The starting design is a 120-residue nanobody (VHH) modelled against methylated-DNA--protein-cysteine methyltransferase, a DNA repair protein, from Nitrospirota. All structures and binding effects here are computed, not measured.

Target: MVDKLFTAYDVFVSPLGPLYLIFSGKFLSGVSFTKPSQLSFKKNTAPDSLIKELDSYFRGQSDSFSQKIKFLIGTDFENKVWAALKEIPYGETRTYKWVAEKIGKPAAVRAVGQALSKNPVPVIIPCHRVIESDGSIGGYSSGVNVKKRLLEMEYYAKMNKMLKR

Starting nanobody: QVQLQESGGGLVQPGGSLRLSCAASGSISIIDAMGWYRQDPGKGRELVALILFRDIEMYAGSVKGRFTISRDNAKNTVYLEMSSLKPEDTAVYYCNALVRGENEPSRPFWGQGTQVTVSS

Numbering runs sequentially along each chain, with no antibody scheme. The nanobody sits against a target helix, surrounding its Y155 with binder residues Y37, L50, L52, M58 and L98. In CDR2, F53 through I56 reach the neighbouring target loops, around T93 and from I131 to I137. Further along the helix, binder P108 and W110 cover target M159, M162 and L163. Each mutant is made from the baseline, meaning the best design so far, and compared with it.

## F53G/D55W/L98F/S106R

What F53G/D55W/L98F/S106R does, basically, is sharply reduce predicted binding. No reliable pose emerges. Glycine removes a ring lying against target T93, I131 and L151, while the other edits enlarge side chains already in contact. Either a cavity or crowding could be responsible.

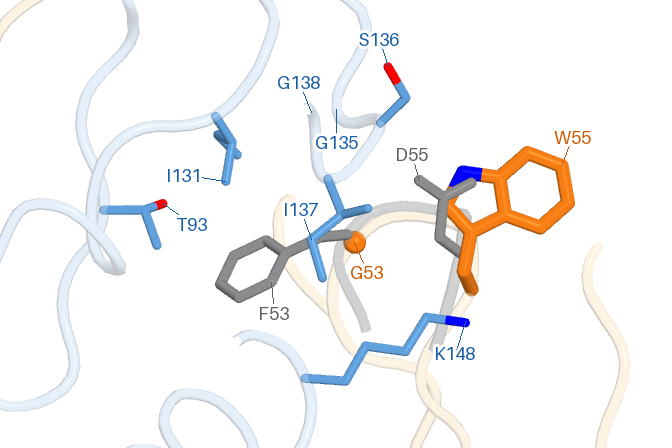
D55W and F53G near target T93, I131 and I137, with old side chains gray, new ones orange and target residues blue. The close-ups each come from a single predicted structure, whose polar contacts are dashed; the description keeps to bonds found in a majority of the models.

## L52I/I56F

With L52I/I56F, the modelled hold is much looser, and the binder cannot be placed with confidence. Binder L52 normally touches target Y155, and I56 fits among target I137, K148, L151 and E152. Reshaping both may spoil a close fit.

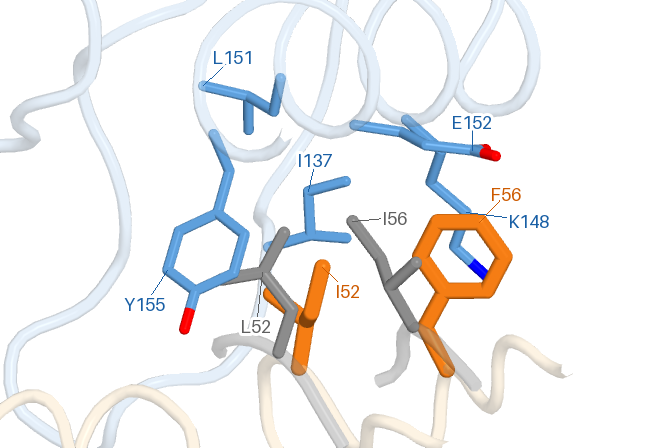
L52I and I56F beside target I137, K148, L151, E152 and Y155.

## L98R

The predicted interaction of L98R loses strength against the baseline. Leucine touches target Y155 and M159, whereas arginine keeps only Y155. Hydrogen bonds from binder Y37 to target Y155 and from binder D55 to the target I137 backbone also go, though D55 gains a salt bridge to target K148. A long, charged side chain may shift how the binder sits.

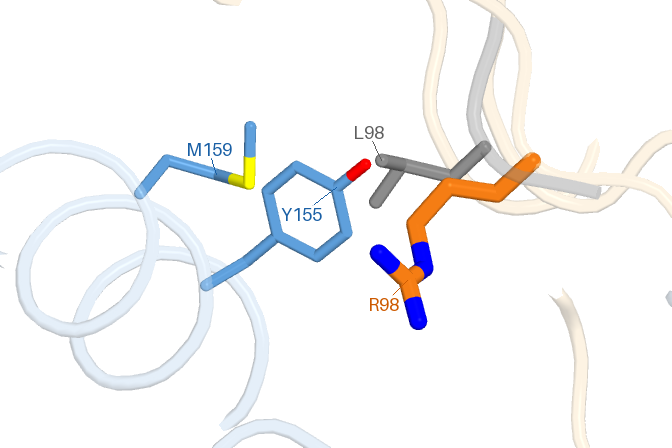
L98R beside target Y155 and M159.

## N96R/S106K

Computed engagement by N96R/S106K falls steeply, leaving no dependable pose. Binder N96 only grazes target Y155 and M159, and S106 hydrogen-bonds to target K158. Arginine could crowd the helix, and the new lysine could repel the target's.

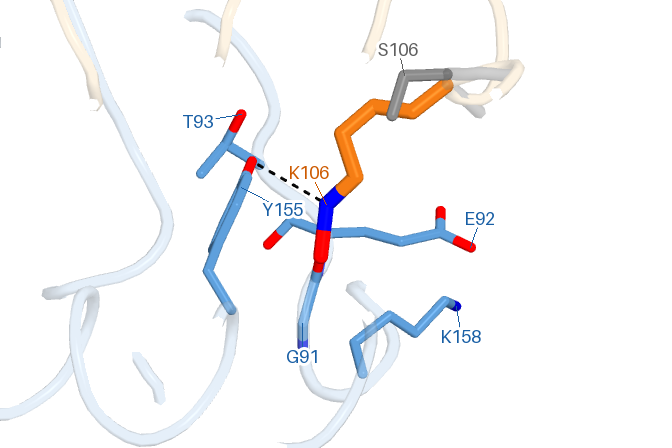
S106K near target E92, Y155 and K158.

## L52I

What L52I does alone is greatly weaken predicted binding. Isoleucine still touches target Y155 and adds E152, but binder Y37 and D55 lose their hydrogen bonds to the target. The two side chains are isomers, so shape is the likely issue: isoleucine branches closer to the backbone.

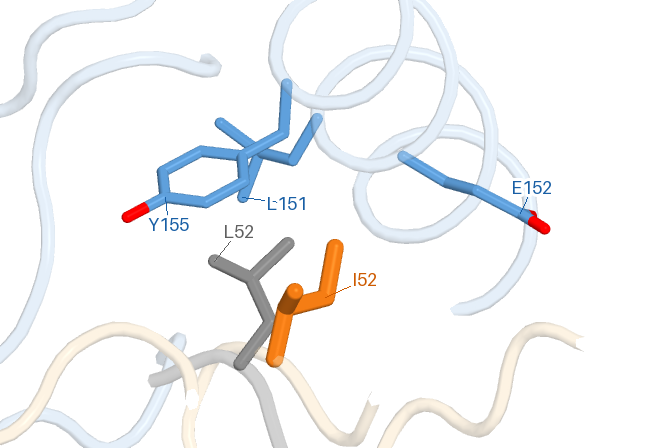
L52I beside target L151, E152 and Y155.

## Y59G/P105I

Y59G/P105I gives a far looser predicted hold and no trustworthy placement. Binder Y59 only brushes target Y156, and P105 rests on target E92. Those modest contacts explain little, though swapping tyrosine for glycine may destabilize the nanobody itself.

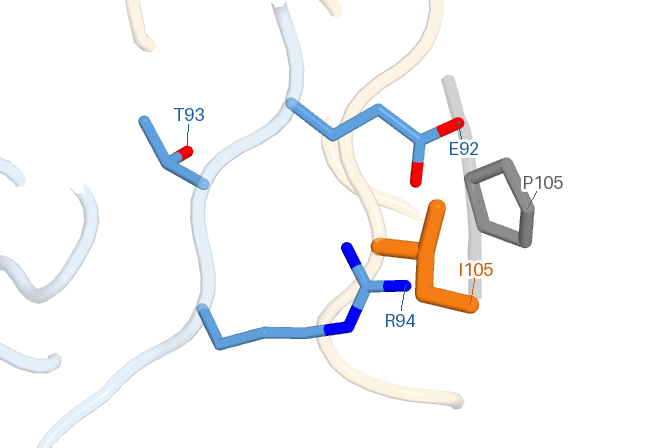
P105I near target E92, T93 and R94.

## L52T

The modelled interaction of L52T loses a great deal of strength, and its pose is uncertain. Threonine is shorter and more polar than leucine and branches early, so it probably cannot reproduce the fit against target Y155.

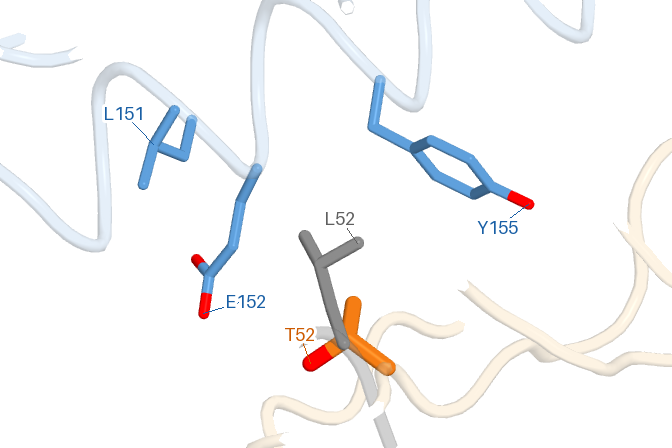
L52T beside target L151, E152 and Y155.

## F53H

Predicted engagement by F53H intensifies. Histidine touches the same target residues as phenylalanine, T93, I131 and L151, so the contacts do not explain the gain. A smaller, more polar ring may suit a site that mixes hydrophobic side chains with a hydroxyl and loop backbone. F53H joins the baseline.

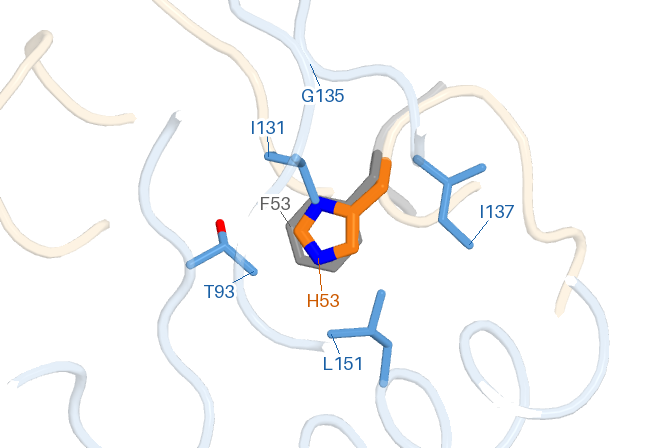
F53H among target T93, I131, G135, I137 and L151.

## D55V

D55V basically leaves predicted binding as it was. Valine gives up the hydrogen bond to the target I137 backbone and lies against G135 and S136. Binder R54 loses target D134, while binder A33, Y37 and H53 gain contacts that may compensate. The baseline keeps D55.

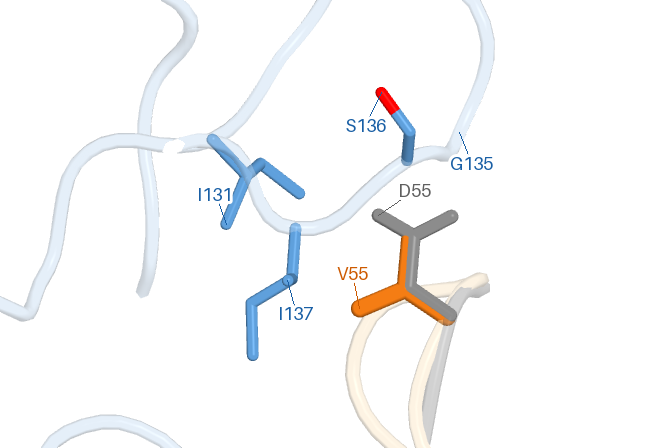
D55V near target G135, S136 and I137, with the old binder laid onto the new pose.

## I30H/L52F/M58T/P108N

Make I30H/L52F/M58T/P108N, and the computed hold is far looser, with no credible pose. Three binder contacts with the helix change together: L52 on target L151 and Y155, M58 on target E152, Y155 and Y156, and P108 on target M162. That plausibly disrupts much of the hydrophobic surface.

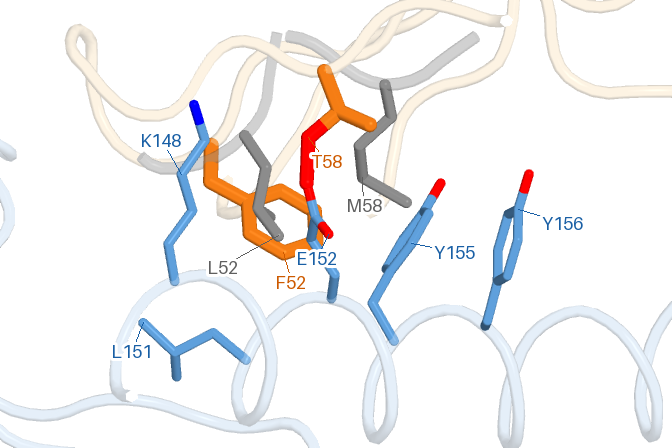
L52F and M58T near target L151, E152, Y155 and Y156.

## L52F

The predicted interaction of L52F alone is much weaker than the baseline's. Phenylalanine touches target L151 and E152 but leaves Y155, which also loses its hydrogen bond with binder Y37 and its contact with binder M58. The bigger ring seems to disturb the whole cluster.

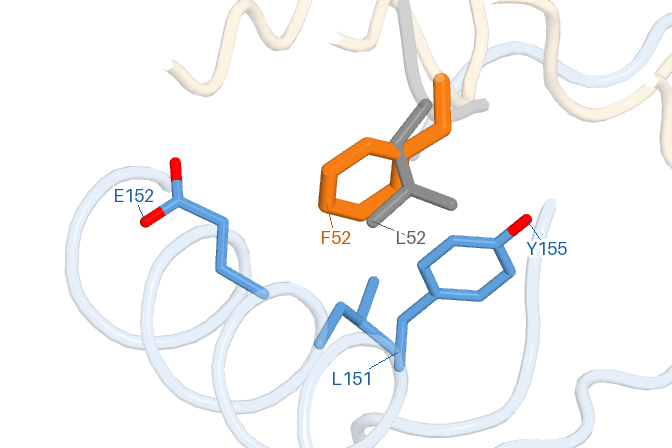
L52F beside target L151, E152 and Y155.

## I30T/R54K

Modelled engagement by I30T/R54K wanes. Lysine makes a salt bridge to target D134, but drops arginine's backbone hydrogen bond there and its contacts with G135 and S136. Binder T30 makes no lasting contact, and binder D55 lets go of target I137. Here the new charge pair apparently does not cover the losses.

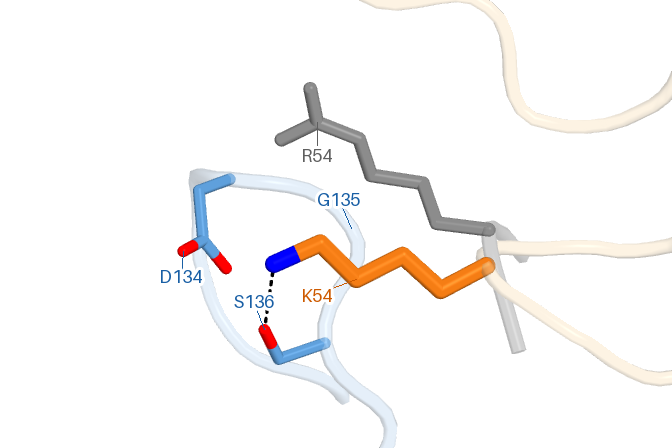
R54K beside target D134, G135 and S136.

## D32E

What D32E does is leave expected binding about the same. Aspartate only skims target T93 and I131, while the longer glutamate hydrogen-bonds to T93. That bond may merely repay the cost of shedding water from a carboxylate. The edit is not kept.

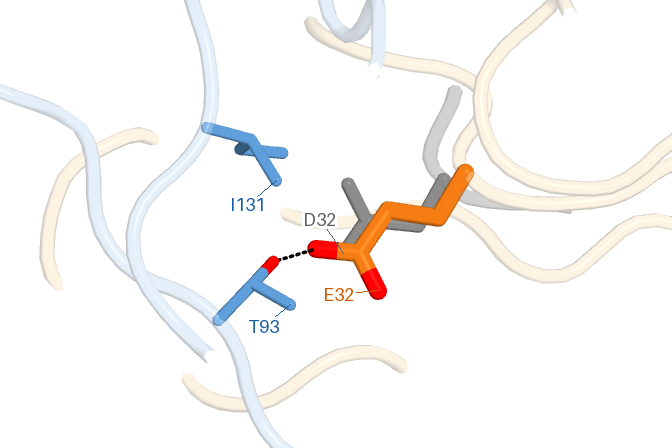
D32E near target T93 and I131.

## L50E/L52N/R54K/D55S

With L50E/L52N/R54K/D55S, the predicted hold loosens drastically and no pose is convincing. Both edited leucines normally lie against target Y155. Making them polar probably strips that ring of hydrophobic cover, although the other two edits could contribute.

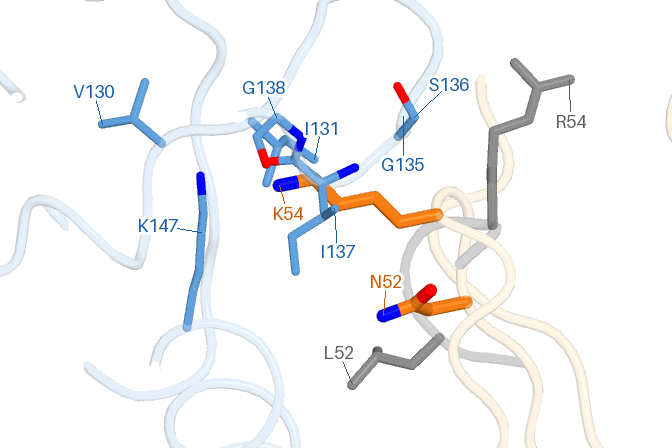
R54K and L52N near target I131, G135, S136 and I137, with the mutant laid onto the earlier design's pose.

## L50F/I56W

The computed interaction of L50F/I56W loses strength. Tryptophan keeps isoleucine's contacts with target I137, K148 and L151, but phenylalanine loses target Y155, and binder D55 comes off target I137. Neither larger ring finds a new partner, suggesting that extra bulk is of little use here.

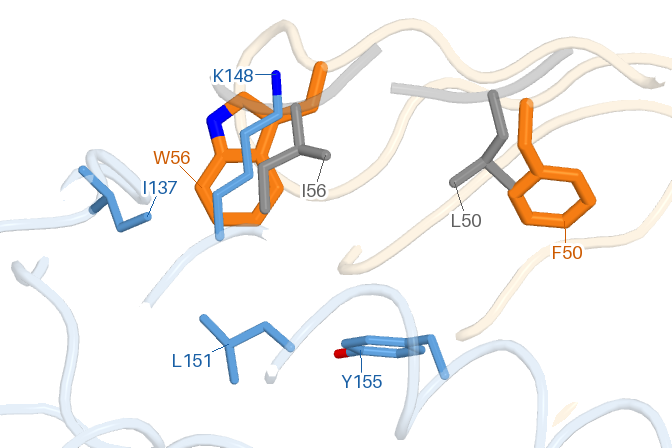
L50F and I56W near target I137, K148, L151 and Y155.

## E104D/P105I

Predicted engagement by E104D/P105I grows stronger. Binder E104 has no stable partner, whereas D104 nestles against target R94, T95 and W98 and hydrogen-bonds to both the backbone and side chain of T95. Binder I105 only grazes target R94. Aspartate makes the visible contacts, but removing proline may let the loop deliver it, so neither gets sole credit. Both edits join the baseline, even though binder Y37 and D55 lose their hydrogen bonds.

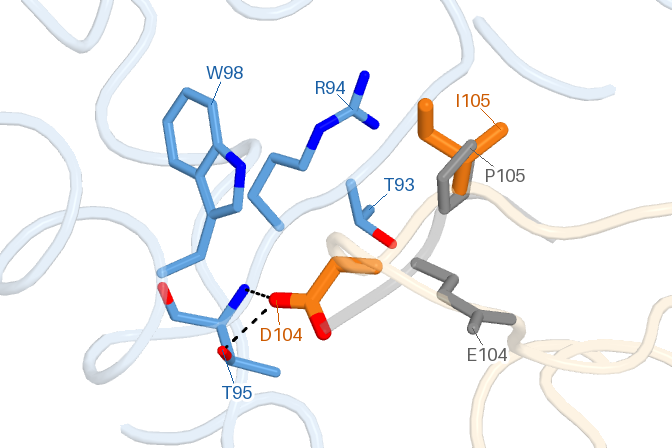
E104D and P105I near target R94, T95 and W98, with the old binder laid onto the new pose.

## I30T/R54K/D55V/L98N

What I30T/R54K/D55V/L98N does is boost predicted binding. Binder K54 keeps the backbone hydrogen bond to target D134 and adds a salt bridge. Valine trades aspartate's salt bridge with target K148 for packing against I137 and K148. Binder N98 stays on target Y155 and now hydrogen-bonds to it, while T30 only brushes the target loop. Binder H53 also gains hydrogen bonds to target T93 and the G135 backbone.

I30T/R54K and D55V bring no gain on the earlier baseline, so the difference could lie in L98N, the combination or the altered CDR3. All four edits are carried forward.

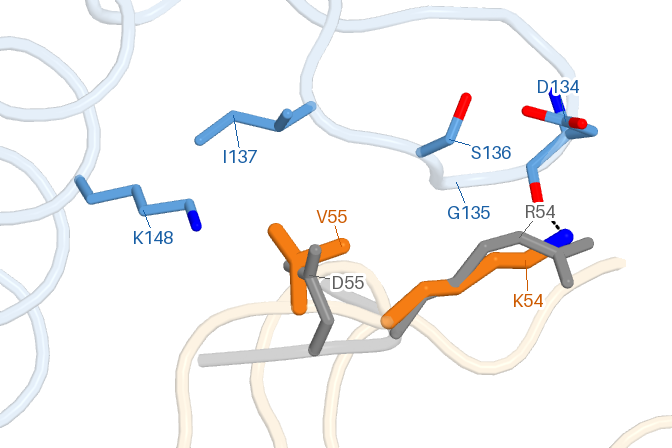
R54K and D55V near target D134, S136, I137 and K148.

## H53I/N98Y/R100Y/D104N

H53I/N98Y/R100Y/D104N leaves the modelled hold far looser, without a reliable pose. Isoleucine cannot make histidine's side-chain hydrogen bonds, tyrosine at binder position 98 may crowd target Y155, and asparagine removes the negative charge beside target R94 and T95. Their effects cannot be separated, and the baseline stands.

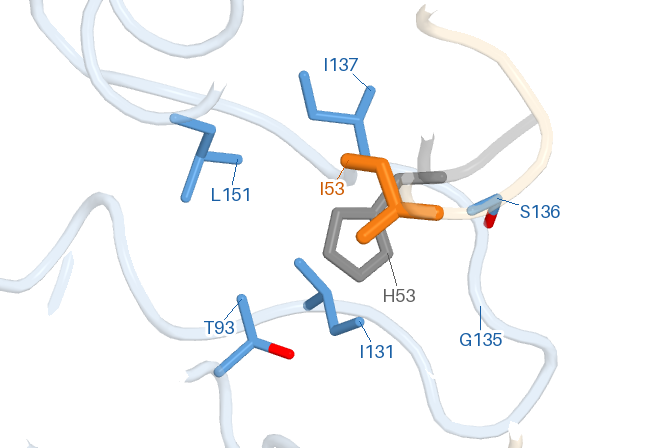
H53I among target T93, I131, G135, I137 and L151.

## The best design and what the target wants

The best design carries I30T/F53H/R54K/D55V/L98N/E104D/P105I. It is predicted to bind far better than the start, with a confidently modelled interface.

Final nanobody: QVQLQESGGGLVQPGGSLRLSCAASGSISTIDAMGWYRQDPGKGRELVALILHKVIEMYAGSVKGRFTISRDNAKNTVYLEMSSLKPEDTAVYYCNANVRGENDISRPFWGQGTQVTVSS

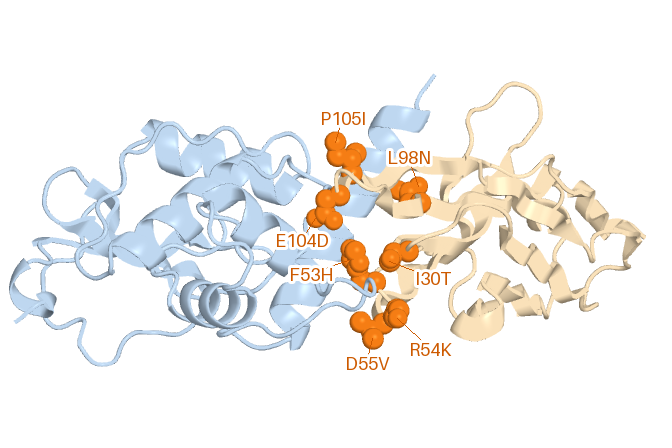
The final complex, with the target pale blue, the binder pale orange and side chains that differ from the start as orange spheres.

On the helix, the predictions favor a close, mostly hydrophobic fit around target Y155, supplied by binder A33, L50, L52 and M58, with N98 adding a hydrogen bond. Binder I56 covers target K148 and L151 on one side, and binder Y37, L47, P108 and W110 cover the other. Leucine at position 52 is the clearest preference, since isoleucine, threonine and phenylalanine each cause a large predicted loss alone.

At the target loops, the predictions favor well-placed polar groups: binder H53 by target T93, binder K54 by target D134, and binder D104, accompanied by I105, by target T95. Binder V55 adds a small hydrophobic contact with target I137. Only histidine's benefit is isolated, so treat the others as combinations.

The models argue against arginine at binder position 98, paired large aromatics at 50 and 56, and polar replacements for the CDR2 leucines. They also give little reason to chase a lone hydrogen bond or salt bridge without checking what happens to the packing around it.